The target was Protein S100-A1-like from Gouania willdenowi.

Target sequence: MAHLESIITDMVAMFEEHAKGDGKINKEEFISLIDKEIKNPEIKAKIKNMDLEKAMERMDKNRDGDIDFREFCKCVCFMAKRCYMAKAGKEMD

Starting binder sequence: SKKLKKIIAFILKNEDKFSEEFQDFLEEFKEIVKKADNPKELSEKVVNLAFEFGIFYADELDDEEEDFILKLMYYAENDPKGFYKIAKKEVN

This is the structural model for those sequences.
């Protein structure tokens, strides 16, 4: 399997392993998933320092607290963009 | 830096033209800047706020708003003293 295809397949499988019967992951399970699957200590520290109670309050205002695959992909993309910016030392223009 | 000053000034000048979610981010950002007593405190709180919004509100933010959050996070992490000085000045 090509390297990019393997990465995408693993991302989908990881989501499916944690999704409930409705095809969604709750925020606590998502945070737990990131904590288990991310080895970079800077990212792990950010997750641990995240104000989960405040984040849950914001979610309650605008949507349910569960994460579908579309939202999961956007979260992963945000983390990838942050990682890319930190490694390259680039400002995102 | 000169770029950071322009970014913060632009965001604050155009605050009412951004999404409600980004305006909520900015309201909290301004409170953090006003209350922070040192560069380390400001950096940690801004980075945590930015990461929280990028993770939990990624679907509500457009690409431009996300880019601003990422840029603020970058400057706060990589030049805390410069970020502190500029943010305190621009937010008043």
């Amino acid at each position: 399997m090509a390297h990019l295809e393997s990465i995408i397949t693993d991302m989908v499988a990881m989501f499916e392993e944690h999704a409930k019967g409705d095809g969604k992951i709750n925020k606590e399970e998502f945070i737990s998933l990131i904590d288990k699957e991310i080895k970079n200590p800077e990212i792990k520290a950010k997750i641990k320092n995240m104000d989960l109670e405040k984040a849950m309050e914001r979610m309650d205002k605008n949507r349910d607290g569960d994460i579908d695959f579309r939202e999961f992909c956007k979260c992963v993309c945000f983390m990838a963009k942050r990682c890319y910016m930190a490694k390259a030392g680039k400002e995102m223009d | 830096s000169k770029k950071l000053k322009k970014i913060i000034a632009f965001i604050l000048k155009n605050e009412d033209k951004f999404s409600e979610e980004f305006q909520d981010f900015l309201e909290e950002f301004k409170e953090i800047v006003k209350k922070a007593d040192n560069p380390k405190e400001l950096s940690e709180k801004v980075v945590n706020l930015a990461f929280e919004f990028g993770i939990f509100y990624a679907d509500e933010l457009d690409d431009e708003e996300e880019d601003f959050i990422l840029k603020l996070m970058y400057y706060a992490e990589n030049d805390p003293k410069g970020f502190y000085k500029i943010a305190k000045k621009e937010v008043n």

All structures and effects on binding described here were computed from predictions of the interface, and none was measured.

## Mutant 1: positions 51, 54 and 56

Valine in place of Phe51, isoleucine in place of Gly54 and tryptophan in place of Phe56 were together predicted to be severely damaging. In the parent, here the starting binder, Phe51 lay against the target's Lys46, Ile47 and Met50, and Phe56 against its Lys27, Ile31, Met50, Ala55 and Met59. The mutant could not be placed reliably. Lost packing or crowding may have been responsible, but no single swap could be blamed.

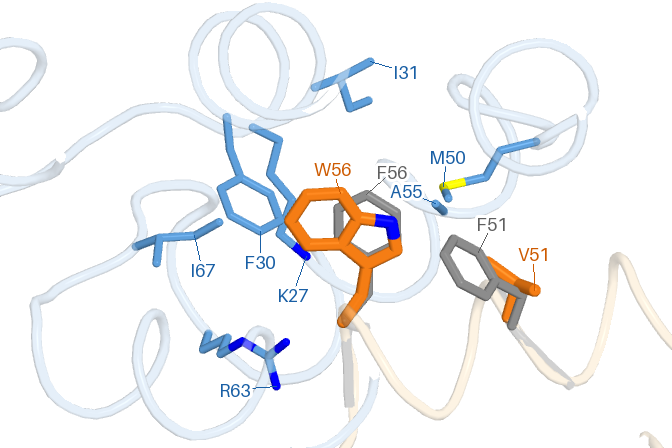
Trp56 and Val51 laid onto the parent's pose near target Phe30, Ile31 and Met50, with old side chains gray, new ones orange and target residues blue. Each close-up shows one of several predicted models, with close polar atoms joined by dashes; only those that persist from model to model count as bonds in the text.

## Mutant 2: positions 55 and 61

Leucine in place of Ile55, with tryptophan in place of Leu61, was predicted to be tolerated, and the parent was kept. Leu55 held on to the target's Phe30 and Met79 but let go of Cys75 and Phe78. Trp61, like the leucine before it, only grazed the target, so its extra bulk apparently found little use.

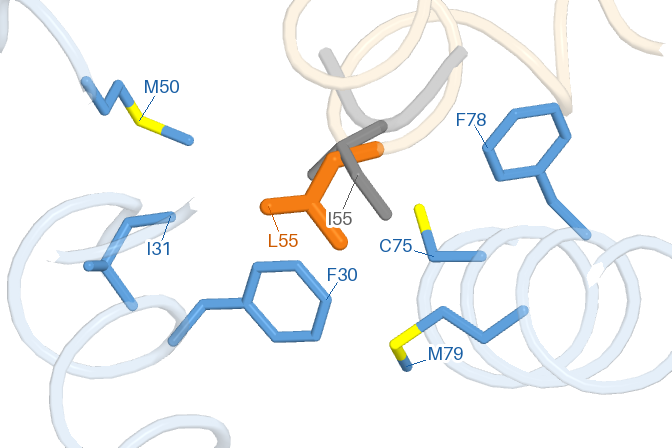
Leucine in place of Ile55, with target Phe30, Cys75, Phe78 and Met79.

## Mutant 3: position 75

Arginine in place of Tyr75 was predicted to be neutral and was not retained. The tyrosine had rested on the target's Glu91 and hydrogen-bonded to it, whereas the arginine merely brushed target Asp93. A positive charge near this acidic tail brought no evident benefit, and the original bond seemed dispensable.

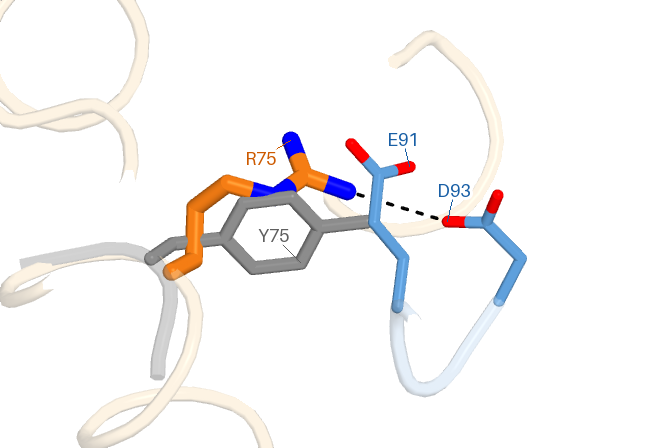
Arginine in place of Tyr75, with target Glu91 and Asp93.

## Mutant 4: positions 51 and 56

The prediction for leucine in place of Phe51 and methionine in place of Phe56 was that both together were tolerated, leaving the parent unchanged. Leu51 still met the target's Lys46 and Ile47, while the binder's Met56 settled among target Phe30, Ile31, Ala55 and Met59. Flexible nonpolar chains could evidently stand in for both rings.

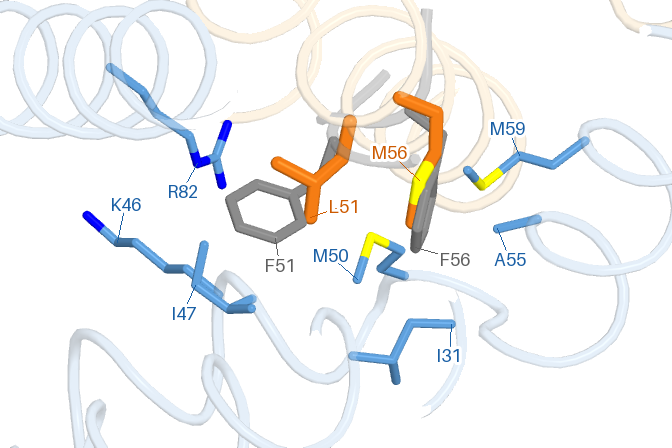
Methionine in place of Phe56 and leucine in place of Phe51, with target Ile31, Lys46, Ile47 and Met59.

## Mutant 5: position 77

Tyrosine in place of Glu77 was predicted to be severely damaging. The glutamate had formed salt bridges with the target's Lys46 and Arg82, and the mutant had no dependable binding geometry. A bulky, uncharged ring cannot offset two neighbouring positive charges, which probably explained the cost of this lone swap.

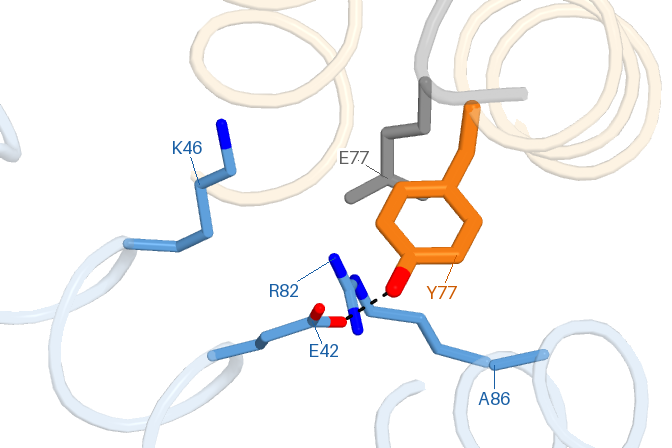
Tyrosine in place of Glu77, with target Lys46 and Arg82.

## Mutant 6: positions 53, 56 and 70

Valine in place of Phe53, arginine in place of Phe56 and phenylalanine in place of Leu70 made a combination predicted to be damaging. Phe53 had leaned on the target's Arg58, and Leu70 on its Phe78, Lys81, Arg82 and Met85. No trustworthy arrangement emerged. Putting a charge into the largely nonpolar surroundings of Phe56 was one plausible cause, though the other swaps could have contributed.

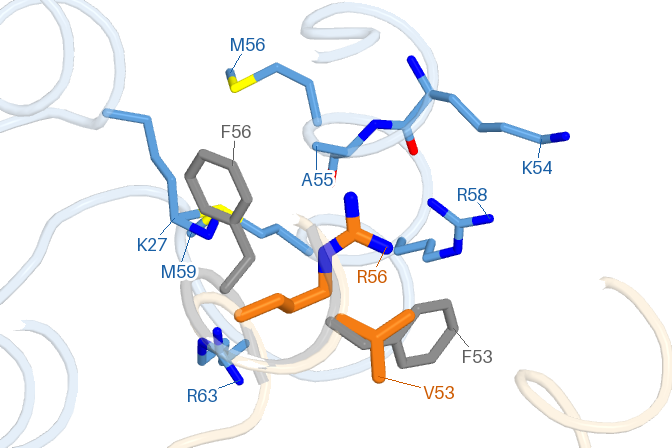
Arg56 and Val53 laid onto the parent's pose, with target Lys27, Arg58, Met59 and Arg63.

## Mutant 7: positions 56 and 70

Isoleucine in place of Phe56 and alanine in place of Leu70 were jointly predicted to be highly damaging, and the binder's position became uncertain. Alanine was probably too short to cover the target surface between Phe78 and Met85. Isoleucine, which branches close to the backbone, may also have fitted poorly where unbranched methionine had been accepted.

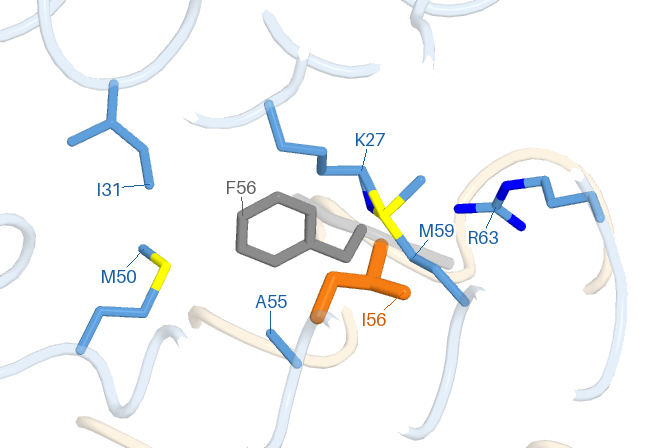
Isoleucine in place of Phe56, laid onto the parent's pose, with target Ile31, Met50, Ala55 and Met59.

## Mutant 8: positions 55 and 57

With tryptophan in place of Ile55 and isoleucine in place of Tyr57, the change was predicted to be tolerated but was not adopted. Trp55 kept the target's Met79 and reached its Ile34 and Ile38, suggesting room for a large hydrophobic group. Ile57 stayed against target Arg58 but lacked the tyrosine's hydrogen bonds to the target backbone. Gains and losses may have cancelled.

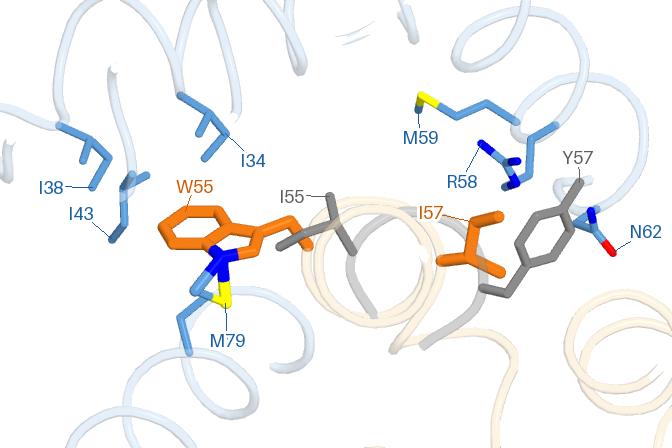
Tryptophan in place of Ile55 and isoleucine in place of Tyr57, with target Ile34, Ile38, Arg58 and Met79.

## Mutant 9: positions 21 and 71

Arginine in place of Glu21 and leucine in place of Lys71 were predicted to be neutral as a pair, so the parent stood. Glu21 had lacked a steady partner, and Arg21 came near the like-charged target Arg63. Leu71 only skimmed target Met92, on which the lysine had rested. Neither supplied an obviously useful interaction.

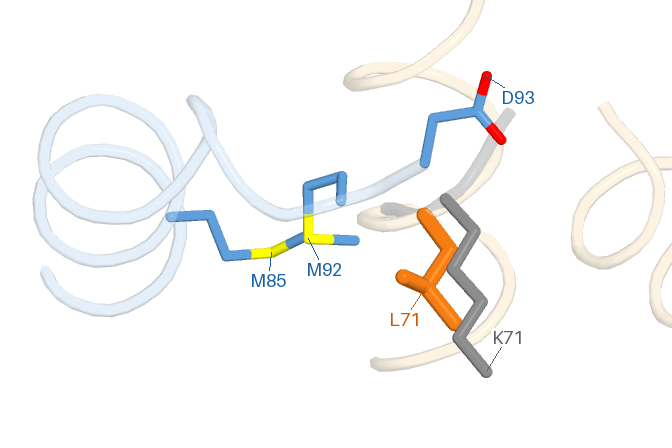
Leucine in place of Lys71, with target Met85 and Met92.

## Mutant 10: position 66

Serine in place of Glu66 was predicted to be advantageous, and this mutant became the parent. The glutamate had lain against the target's Phe78 and paired with its Lys81, while the serine hardly reached Phe78. The binder's Asp67 took over the salt bridge to Lys81. The swap may therefore have removed a charge from beside an aromatic ring without sacrificing the ion pair.

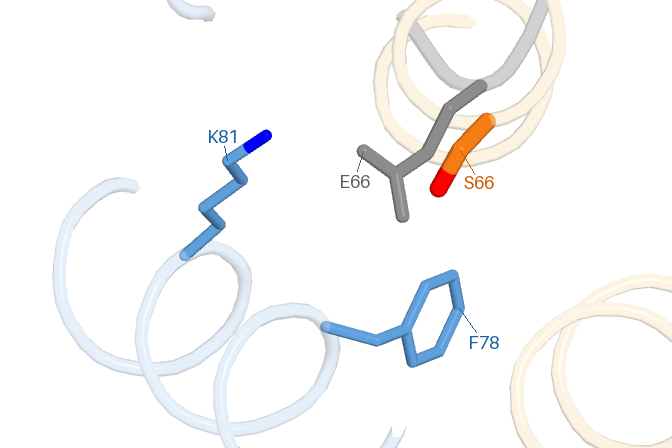
Serine in place of Glu66, with target Phe78 and Lys81.

## Mutant 11: positions 28 and 59

Aspartate in place of Glu28 and glutamine in place of Asp59 were predicted to be tolerated and went no further. The shorter Asp28 kept the salt bridge to target Arg58 but lost the one to Lys54. Gln59 gave up bridges to target Arg70 and Lys74, yet also ended a like-charge encounter with target Glu71, perhaps an even trade.

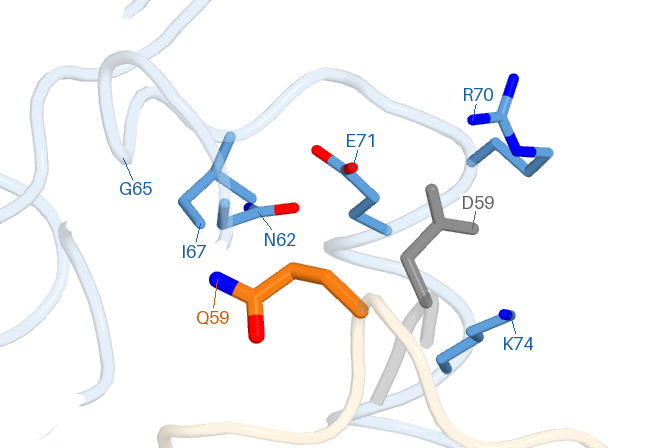
Glutamine in place of Asp59, with target Arg70, Glu71 and Lys74.

## Mutant 12: positions 70 and 71

Severe damage was predicted for tyrosine in place of Leu70 combined with leucine in place of Lys71, and no credible complex was obtained. Leu71 had been tolerated in an earlier background, so suspicion fell mainly on Tyr70. Its rigid ring may not have fitted where leucine had nestled among the target's Phe78, Lys81, Arg82, Met85 and Met92.

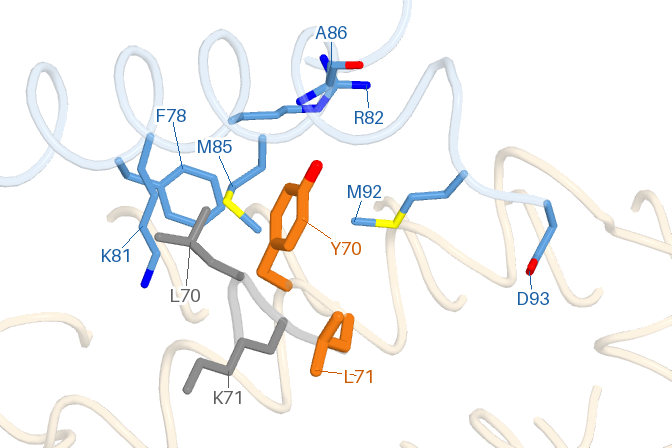
Tyrosine in place of Leu70 and leucine in place of Lys71, with target Phe78, Arg82, Met85 and Met92.

## Mutant 13: positions 47, 58 and 73

Serine in place of Val47, proline in place of Ala58 and glutamine in place of Met73 were together predicted to be advantageous, and all were carried forward. Ser47 turned a packing contact with target Lys46 into a hydrogen bond. Pro58 kept alanine's contact with target Cys75, added Glu71, and may have stiffened the binder's loop. Gln73 touched target Phe78 and Arg82 more lightly than methionine had. Their separate contributions remained unknown.

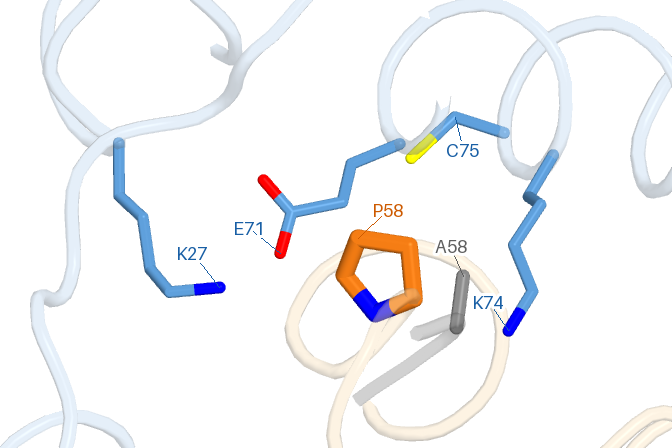
Proline in place of Ala58, with target Glu71, Lys74 and Cys75.

## Mutant 14: positions 56 and 75

Leucine in place of Phe56, with histidine in place of Tyr75, was predicted to be advantageous and gave the next parent. Leu56 preserved the backbone hydrogen bond to target Lys27 and the packing on Ile31 and Leu52, and it picked up Met50. His75 maintained the hydrogen bond to target Glu91. The smaller side chains may have seated more easily, though neither was tried alone.

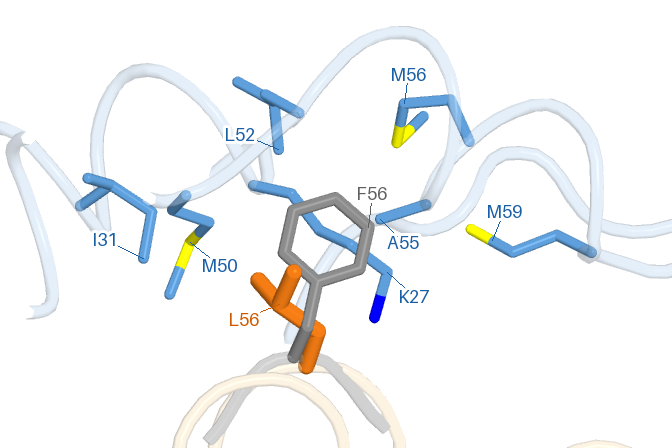
Leucine in place of Phe56, with target Lys27, Ile31, Met50 and Leu52.

## Mutant 15: positions 21 and 78

Isoleucine in place of Glu21 and arginine in place of Asn78 formed a pair predicted to be advantageous, and both entered the parent. Ile21 packed against target Arg58, which the glutamate had scarcely reached. Arg78 lay against target Gly89, whereas the asparagine had made no lasting contact. The binder's Ile55 also gained target Met50. Either swap could have helped by extending the contact surface.

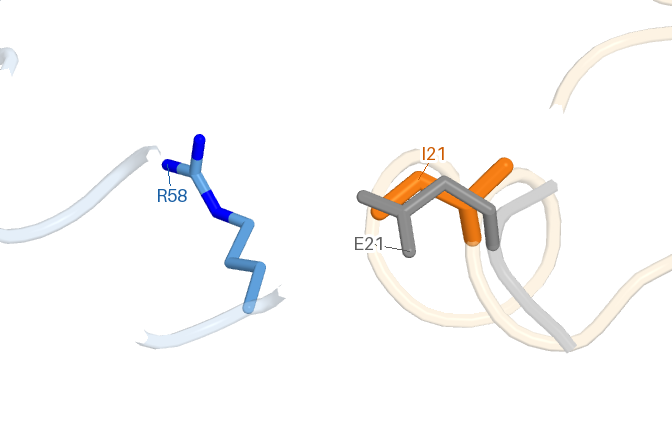
Isoleucine in place of Glu21, with target Arg58.

## Mutant 16: position 52

Arginine in place of Glu52 was predicted to be damaging. Both side chains lay against the target's Met50, but the glutamate's salt bridge with target Arg58 gave way to a meeting of two positive charges. Repulsion was the likely cause, and the binder's Ile55, Leu56 and Tyr57 also lost some packing.

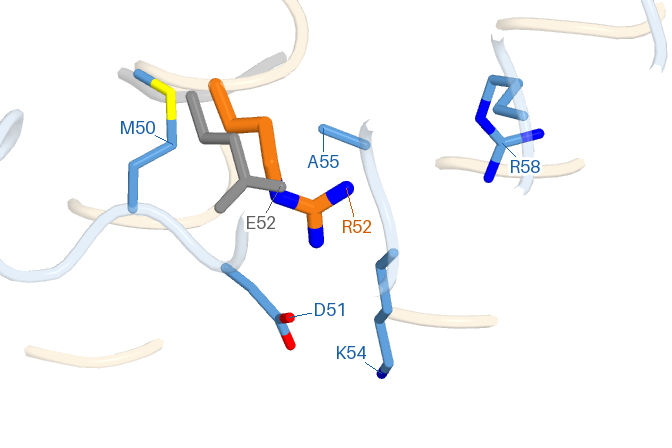
Arginine in place of Glu52, with target Met50 and Arg58.

## Mutant 17: positions 52, 66 and 74

Lysine in place of Glu52, aspartate in place of Ser66 and tryptophan in place of Tyr74 were collectively predicted to be strongly damaging. The binder shifted, Lys52 lacked the bridge to target Arg58, and the binder's Glu28 lost both its salt bridges. Asp66 paired with target Lys81 and Arg82, and Trp74 still lay along the target's tail, though without its hydrogen bond to Gly89. The charge reversal echoed the previous mutant but need not have caused the whole loss.

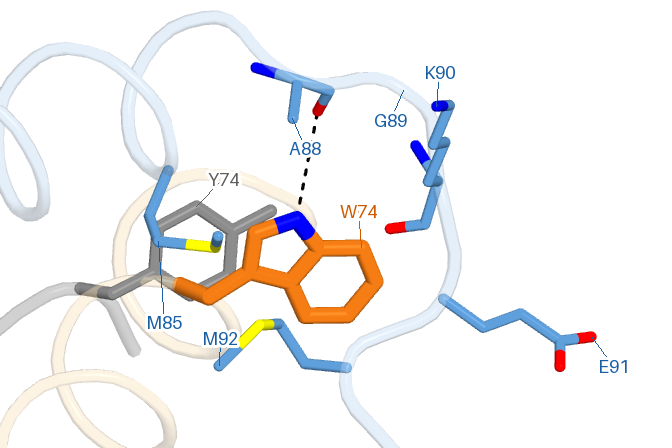
Tryptophan in place of Tyr74, with target Met85, Gly89, Lys90 and Glu91.

## Mutant 18: positions 21 and 78

For methionine in place of Ile21 and histidine in place of Arg78, the predicted effect was damaging, and the parent was retained. Met21 kept target Arg58 and added Asn62, but His78 lost the contact with target Gly89. Packing also diminished at the binder's Ile55, Leu56 and Tyr57. The contacts did not reveal which swap mattered more.

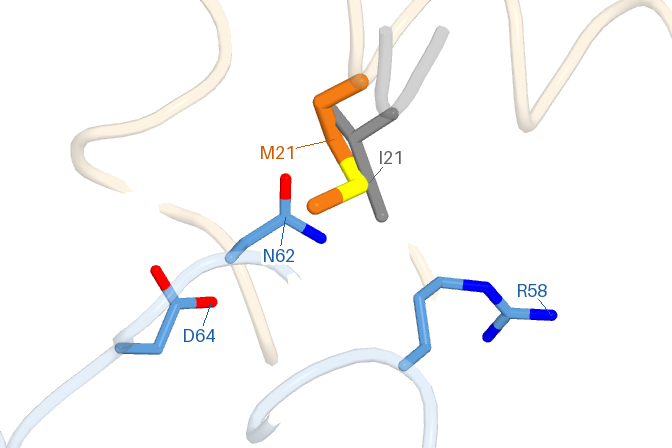
Methionine in place of Ile21, with target Arg58 and Asn62.

## What the predictions favored

The best design was mutant 15, whose confidently modelled interface was predicted to be far better than that of the start. It carried Ile21, Ser47, Leu56, Pro58, Ser66, Gln73, His75 and Arg78.

Final binder sequence: SKKLKKIIAFILKNEDKFSEIFQDFLEEFKEIVKKADNPKELSEKVSNLAFEFGILYPDELDDEESDFILKLQYHAERDPKGFYKIAKKEVN

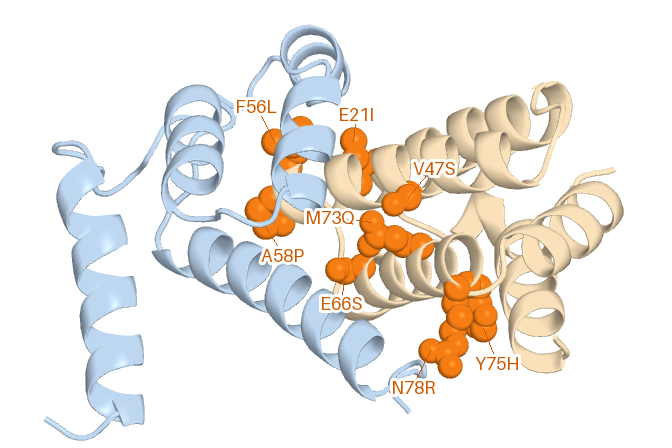
The final complex, with the target pale blue, the binder pale orange and side chains that differ from the start as orange spheres.

The predictions favored nonpolar side chains at binder positions 51, 55 and 56, facing the target's Ile31, Ile43, Met50, Leu52, Phe78 and Met79. Phenylalanine or leucine served at 51, position 55 accepted even tryptophan, and leucine, methionine or phenylalanine suited 56. Binder Leu70 covered the target's helix from Phe78 to Met85, and Tyr74 followed its tail.

Around this core, the basic target surface was best met by acids: binder Glu77 for Lys46 and Arg82, Glu52 for Arg58, and Asp67 for Lys81, with a small neutral serine at 66. Ser47, Pro58, Ile21 and Arg78 added contacts, although each arrived with other swaps.

The clearest things to avoid were a positive charge at binder position 52 and an uncharged ring at 77. Less certainly, because they occurred only in combinations, the predictions disfavored alanine or aromatic residues at 70 and tryptophan, arginine or isoleucine at 56.